# Editing a minibinder against a Hydrocarboniphaga effusa thioesterase

The target is a thioesterase from Hydrocarboniphaga effusa, of which the sequence shown may be a single domain. The site is broad, covering the N-terminal helix, two exposed strand edges and loops near the C-terminus. No design has been assayed, and all structures and effects on binding are model predictions.

Target sequence: MLSLVAEARSRYFASLGYDEDAVEGLATTITDVLWLYKAEAFHGDVLSVEMVADDYNKYGFDLLYRMTRKSDGREIGRGKHGIVFIDLQQRKVARVPPQFRVKADALGN

Starting design, an 85-residue minibinder: RFTFERPLPPGESPLDFVRESAARARALLARGALPEAQARRLEASLDAYDRAKPDPRSPVRLFLMPRESDGYEEELNAFVDALLQ

Here is the predicted structure of the unmutated complex.
């Protein structure tokens, strides 16, 4: 079962027209994670996860998350996935595809 | 700007995605395919994560792989190779 942030990440790629395992012919994987708590969330809260791609390097980027409770706008926390691209045939990291960056930049601005 | 929303079901926590990554990190270590120094750094990261778990209100961070280190491409490729075994 996908957690909220994992589901949000999958939806982020889908919004650009991609499966996370098929981004311009490349797969992705997570290198690091961060969670910064601000407030408690409770069963039944509708939580909204805003996402933006940032902090690009040669092989990847950070997907940044801001989580809020819809009912009152309370910030629940902020999170991060560090993401790198993989060429599955070569079994090696691959450069961020230029078209991915074009689409991500357009979505975030 | 992209947003996804849904209800938080019983038993789910906002930080569960970190737990998912910790499970993947433990599985990666169990494979024994990482170079020794890289495996030790991952073990240290998991140890720090385990110590932080009693207080979820603290920042929670886990590295499966350092993003900016000497030999970055070589370490990333070793990480990817270990993952794909």
């Amino acid at each position: 079962m996908l957690s909220l942030v994992a589901e949000a990440r999958s939806r982020y790629f889908a919004s650009l027209g991609y499966d996370e395992d098929a981004v311009e012919g490349l797969a992705t994987t997570i290198t690091d994670v961060l969670w910064l708590y601000k407030a408690e969330a409770f069963h039944g809260d509708v939580l909204s996860v805003e996402m933006v791609a940032d902090d690009y390097n040669k092989y990847g980027f950070d997907l940044l998350y801001r989580m809020t409770r819809k009912s009152d706008g309370r910030e629940i926390g902020r999170g991060k996935h560090g993401i790198v691209f993989i060429d599955l045939q070569q079994r090696k990291v691959a450069r961020v595809p230029p078209q991915f960056r074009v689409k991500a930049d357009a979505l975030g601005n | 700007r992209f947003t996804f929303e849904r209800p938080l079901p019983p038993g789910e926590s906002p930080l569960d995605f970190v737990r998912e990554s910790a499970a993947r990190a433990r599985a990666l270590l169990a494979r024994g395919a990482l170079p020794e120094a890289q495996a030790r750094r991952l073990e240290a990261s998991l140890d720090a994560y385990d110590r932080a778990k009693p207080d979820p209100r603290s920042p929670v961070r886990l590295f499966l792989m350092p993003r900016e280190s000497d030999g970055y491409e070589e370490e990333l490729n070793a990480f990817v190779d270990a993952l794909l075994q």

The binder's first strand pairs with the target edge from G44 to M51, and its second strand with the edge from T31 to W35. Its first helix lies against target V33 and W35, while its third helix runs from target Y59 to R91.

Each design is built on and compared with the reference, the best design so far, which is initially the starting sequence. Residues belong to the binder unless identified as the target's.

## P14F/N77M/L84N

With P14F/N77M/L84N, the design is a much poorer predicted binder. F14 keeps the proline's contacts and adds target Y37 and E40. M77 touches more surface but loses the asparagine's hydrogen bond to the backbone of target V93, and N84 largely gives up the leucine's packing against target L88 and R91. Either loss could matter, as could a bulky ring in the loop, but the effects cannot be separated.

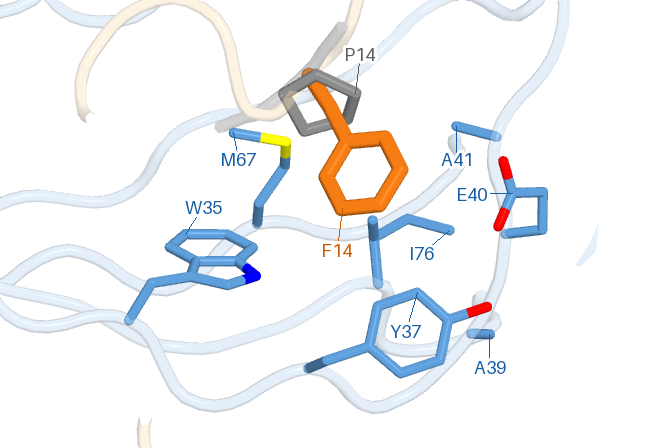
P14F, with the old side chain in gray, the new one in orange and target residues including W35, Y37 and A41 in blue. Dashes in these pictures mark polar contacts in a single prediction; the text counts only contacts that most of the models share.

## E5I/V18F/R67Y

The E5I/V18F/R67Y design is predicted to bind worse. In the first strand, I5 cannot form the salt bridge to target K70. F18 reaches target W35, while neighboring P14 loses contact with it. Loop residue Y67 finds no stable partner, whereas arginine bonded to target N57 and D62. Lost polar pairing and crowding near the tryptophan are both possible causes.

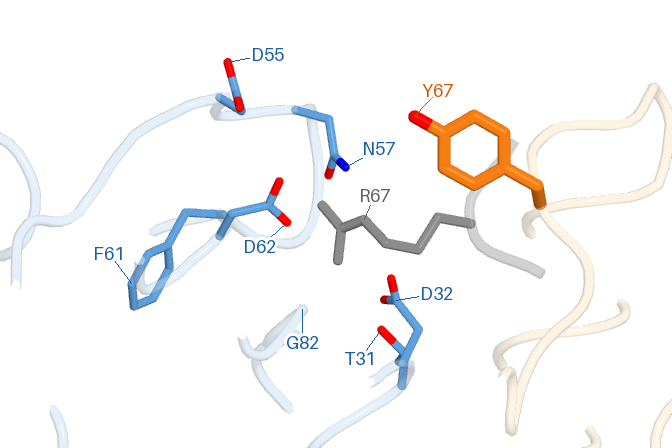
R67Y near target D55, N57 and D62.

## V80I

V80I leaves predicted affinity essentially unchanged, and the reference stands. In the third helix, isoleucine keeps the valine's contacts with target I86, R91 and K92 and also reaches V93. The patch appears to accommodate an extra carbon without rewarding it.

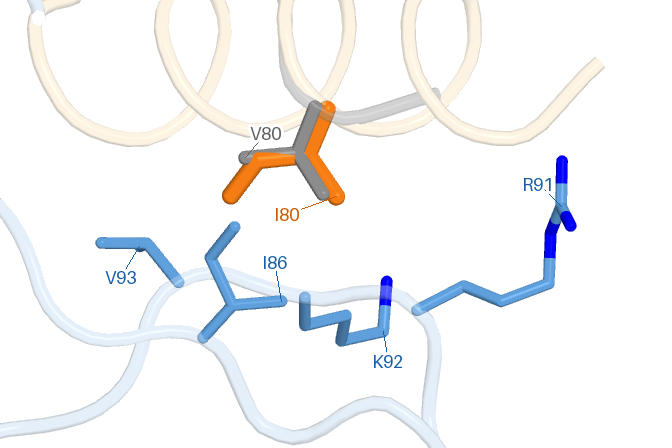
V80I beside target I86, R91, K92 and V93.

## L8K

The L8K design is predicted to bind about as well as the reference. This first-strand position keeps its backbone hydrogen bonds to target G44 and D45. Lysine still lies against target A41 and L47 and adds F42, so its aliphatic stem probably substitutes for leucine.

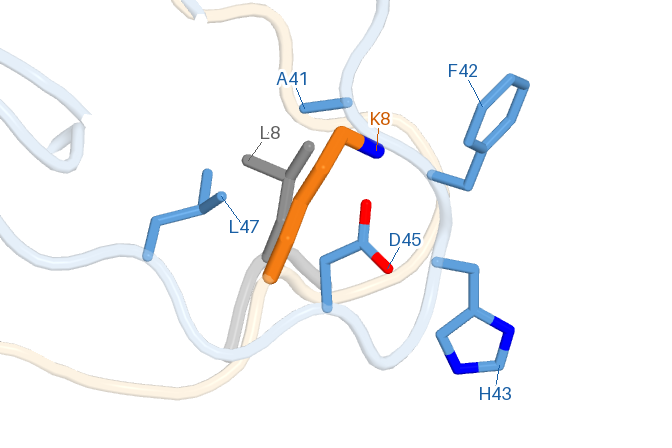
L8K among target A41, F42, D45 and L47.

## R6Y/P10L/E20H

Predicted affinity is far lower for R6Y/P10L/E20H. In the first strand, R6 forms a salt bridge with target E7 and a hydrogen bond to the backbone of target L2. Tyrosine loses both and bonds to the backbone of target L4 instead. L10 retains the contact with target H43, but H20 loses the glutamate's hydrogen bonds to target S3. Weaker attachment to the target's N-terminus is a plausible explanation.

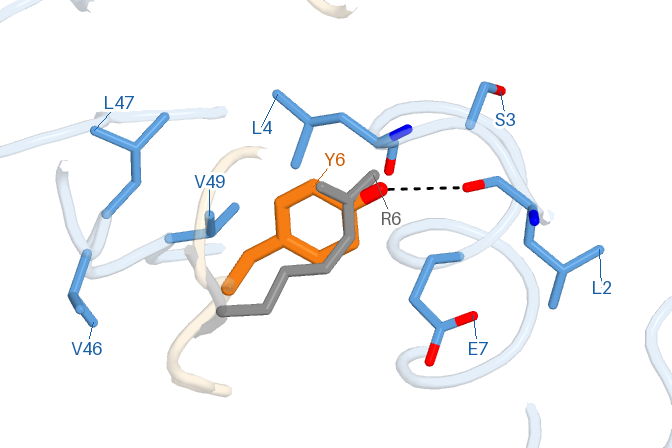
R6Y near target L2, L4 and E7.

## E20D

E20D makes no appreciable difference to predicted binding. The shorter acid in the first helix only grazes target S3 and no longer hydrogen-bonds to it. Those bonds therefore seem dispensable, which makes their loss a less likely explanation for the previous result.

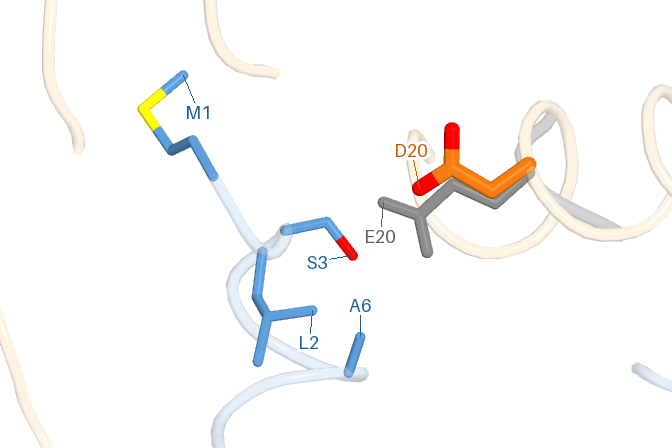
E20D near target M1, L2 and S3.

## L76R

With L76R, predicted affinity is about the same. Arginine preserves the third helix's contacts with target Y59 and V93 but loses V84. As at position 8, a long charged side chain seems able to supply enough nonpolar surface.

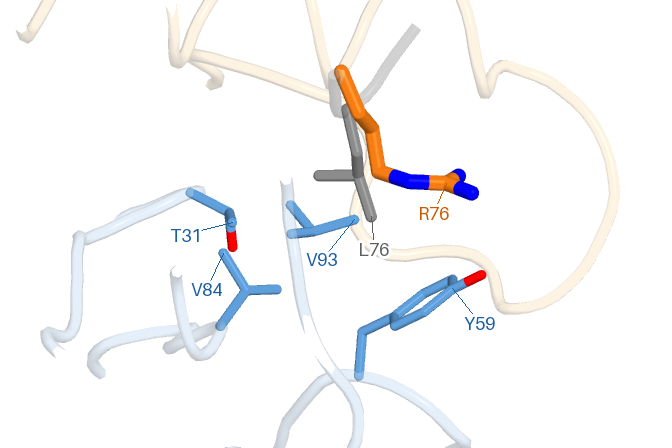
L76R beside target Y59, V84 and V93.

## F17P/V18D/P56E

The F17P/V18D/P56E design is predicted to bind much more weakly. In the reference, F17 sits among target V5, V33, W35 and H81, and V18 also touches V33. P17 keeps only W35 from that group, and both new helix residues now contact target Y37. Loop residue E56 has no lasting contact, where proline had little. Proline may distort the helix, and aspartate suits a nonpolar patch poorly, although neither edit is tested alone.

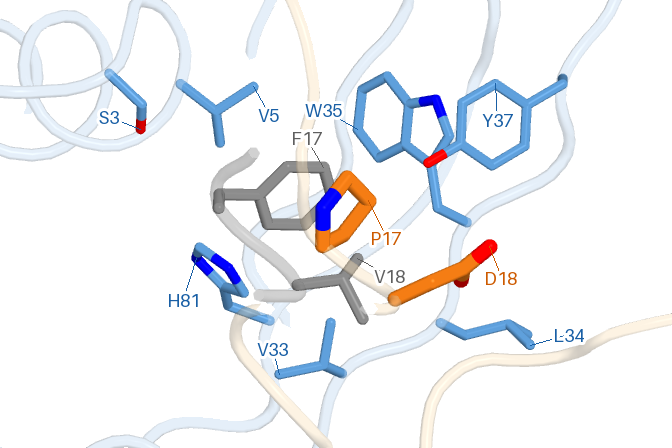
F17P and V18D near target V5, V33, W35, Y37 and H81.

## R6L

R6L alone gives a far poorer predicted binder. Leucine keeps the backbone pairing with target L47 and the contact with target L4, but loses the bonds to target E7 and L2. Nearby F4 also loses contact with target L4 and E7. This isolates position 6 as important and suggests that arginine's polar end helps seat the first strand against the target's N-terminal helix.

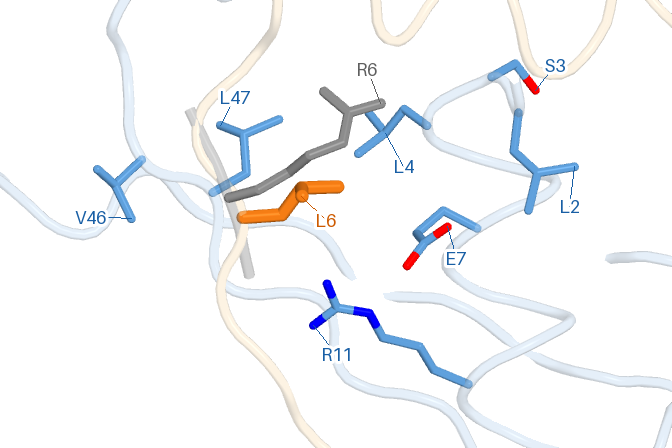
R6L near target L2, L4, E7 and L47.

## F2I/D16N/R67A

Predicted binding holds roughly level with F2I/D16N/R67A. At the start of the first strand, I2 loses target R11 but retains Y12, S15, M51 and L107, so an aromatic ring appears optional. N16, like the aspartate, only brushes target S3. A67 loses the bonds to target N57 and D62, casting doubt on their role in the E5I/V18F/R67Y result.

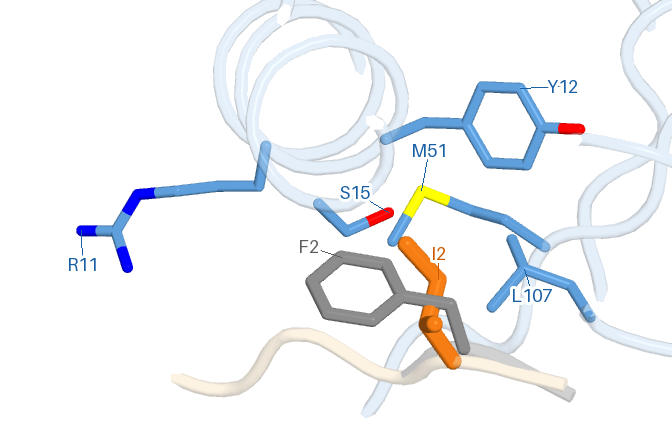
F2I among target R11, Y12, S15, M51 and L107.

## R6K/E20D/F79M

The R6K/E20D/F79M design is predicted to bind far worse. Lysine preserves the salt bridge to target E7 but loses the hydrogen bond to target L2 and the packing against target L4. E20D is neutral alone, and position 79 makes only marginal contact with either side chain. R6K is thus the likeliest cause, although F79M could disturb the binder's fold. Positive charge alone seems insufficient: every replacement of R6 loses the bond to target L2 and the contact between F4 and target L4.

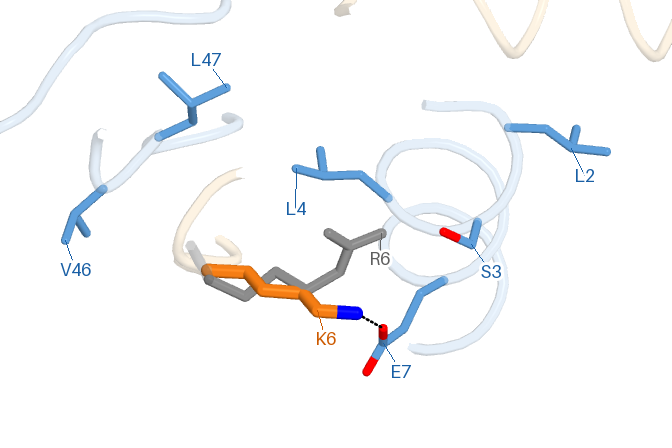
R6K near target L2, L4, E7 and L47.

## V60L

V60L is predicted to bind more tightly and becomes the reference. Both valine and leucine pair the second strand with target W35 through the backbone, and no new side-chain contact appears, so the contacts at this position do not explain the gain. Leucine may improve packing within the binder.

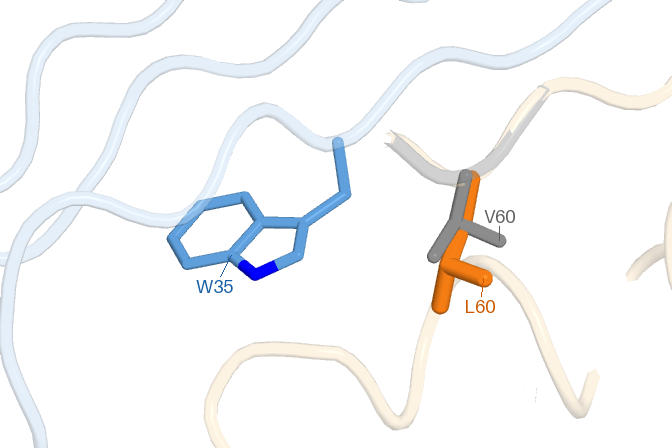
V60L beside target W35.

## S21V/P59A/M65V

Against the new reference, S21V/P59A/M65V has similar predicted affinity. V21 in the first helix adds target I30 to its contact with V33, while A59 loses most of the proline's packing against target L36. V65 maintains the backbone hydrogen bond to target T31. The edits may each be minor, or they may offset one another.

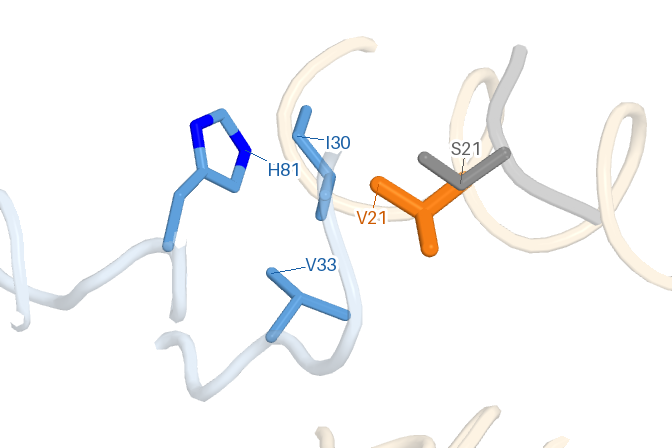
S21V near target I30, V33 and H81.

## T3R

The T3R design is neither a better nor a poorer predicted binder. Threonine makes little contact from the first strand, whereas arginine gains a hydrogen bond to target S48 and a salt bridge to target E50. Such surface pairs may only just repay the cost of displacing water and ordering a flexible side chain.

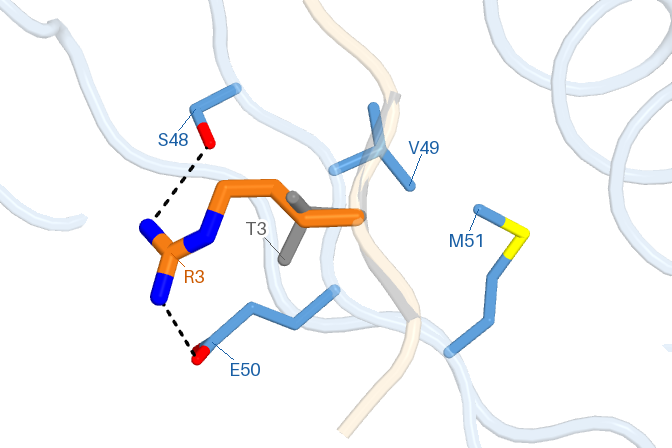
T3R beside target S48 and E50.

## L62I

L62I has little effect on predicted affinity and is not retained. Isoleucine keeps the second strand's backbone bond to target V33 and adds side-chain packing that leucine lacks in the current reference. Beta-branched residues suit strands, but that brings no evident advantage here.

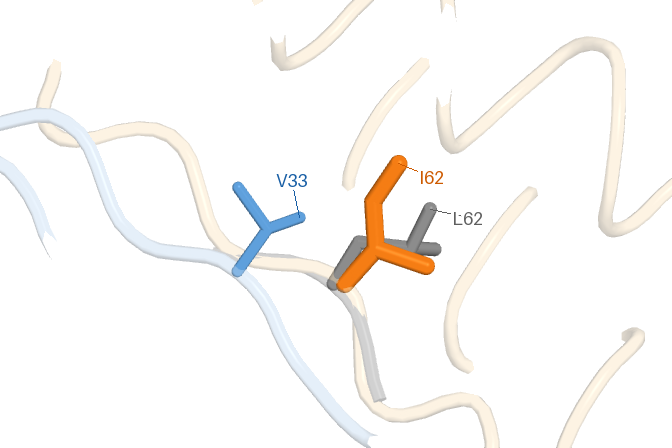
L62I beside target V33.

## R67I

With R67I, the design is predicted to bind much like the reference. In the V60L reference, R67 has an extensive network, including salt bridges to target D55 and D62 and a hydrogen bond to target N57. Isoleucine makes no persistent contact. The contacts do not explain this tolerance, but it agrees with the design containing R67A.

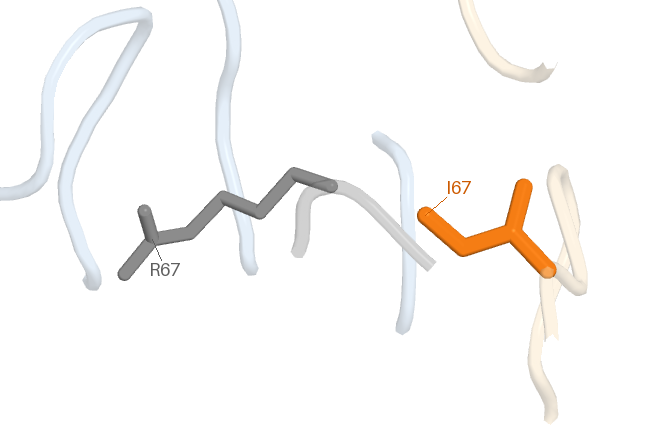
R67I, with the old binder overlaid on the new pose and no target residue near enough to show.

## D81Q

Predicted affinity stays about level with D81Q. Near the end of the third helix, glutamine replaces the salt bridge to target R91 with hydrogen bonds and packing against the same residue. A negative charge is apparently unnecessary here.

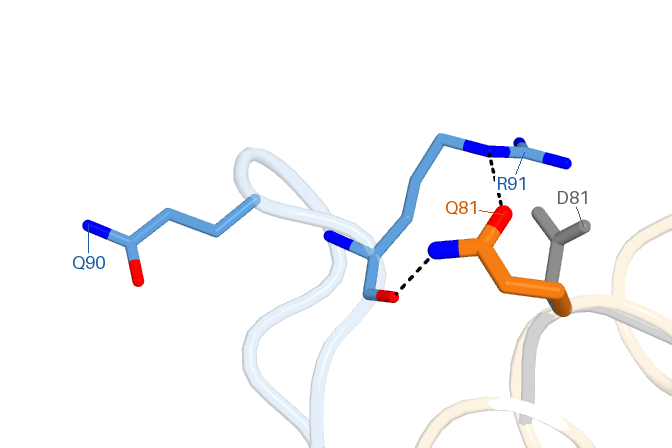
D81Q beside target Q90 and R91.

## L62I/F63V/D81R

The L62I/F63V/D81R design is a better predicted binder and becomes the reference, with V60L retained. I62 again contacts target V33, and V63 touches target D32 as phenylalanine did. R81 loses the salt bridge but lies against target R91 and hydrogen-bonds to its backbone, despite their like charges. Because L62I alone is neutral, the gain probably involves F63V, D81R or the combination. Consecutive beta-branched residues could, for example, stabilize the second strand.

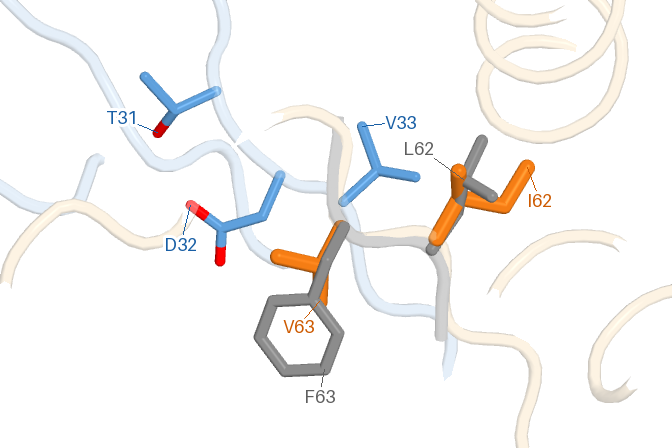
L62I and F63V along target T31, D32 and V33.

## E5D/E73K/Q85D

The E5D/E73K/Q85D design has lower predicted affinity than this reference. D5 keeps the salt bridge to target K70 but no longer reaches target V46 and S48. In the third helix, K73 loses the hydrogen bond to target Y59 and the salt bridge to target K92, placing a positive charge where an acid was paired. Terminal D85 gains a salt bridge to target R91, which apparently does not compensate. No single edit can be assigned the loss.

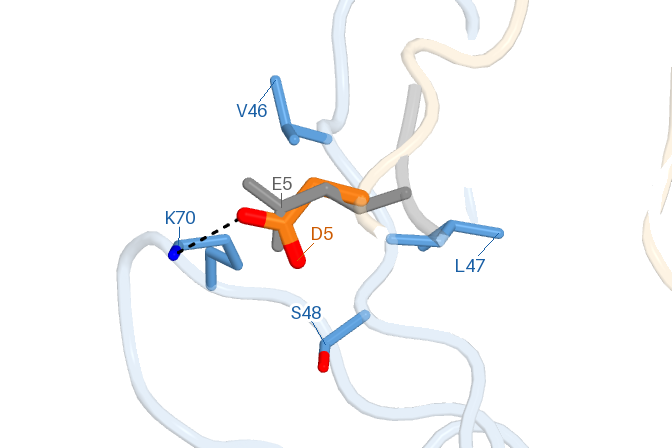
E5D near target V46, S48 and K70.

## V60L/L62I/F63V/D81R

The best design overall carries V60L/L62I/F63V/D81R. It is predicted to bind far better than the starting design, and its interface is modelled with confidence.

Final sequence: RFTFERPLPPGESPLDFVRESAARARALLARGALPEAQARRLEASLDAYDRAKPDPRSPLRIVLMPRESDGYEEELNAFVRALLQ

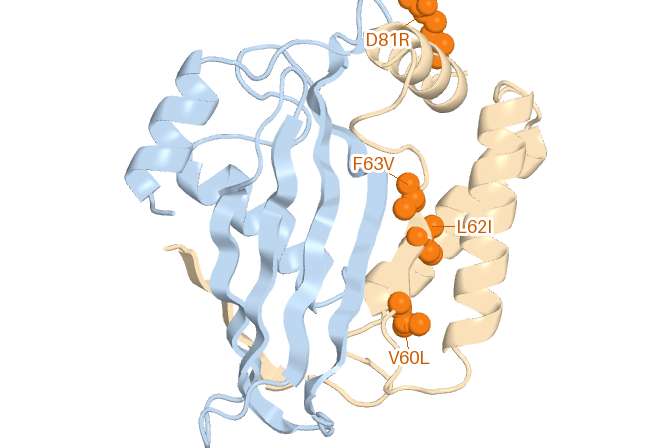
The final complex, with the target in pale blue, the binder in pale orange and side chains that differ from the start as orange spheres.

## What the target wants from a binder

The predictions favor a binder that pairs its backbone with both exposed strand edges, target G44 to M51 and T31 to W35. The clearest side-chain preference is arginine at binder position 6, linking target L2, L4 and E7. Nonpolar residues at 2 and 4 cover the adjoining target helix, and F17 and V18 cover the patch around target V33 and W35.

In the second strand, the predictions favor leucine over valine at 60. I62 and V63 are favored together with R81, though their separate contributions are unresolved. The best design also keeps E5 against target K70, E73 against target Y59 and K92, N77 bonded to target V93, and L84 against target L88. These residues and P14 are changed only in combinations predicted to bind worse, so the case for each is tentative.

Positions 3, 8, 20, 67, 76 and 80 tolerate the single edits tried, and extra contacts there bring no clear predicted gain. The predictions argue most directly against replacing R6, probably even with lysine, and less directly against proline or charge on the first helix's nonpolar face and a positive charge at 73.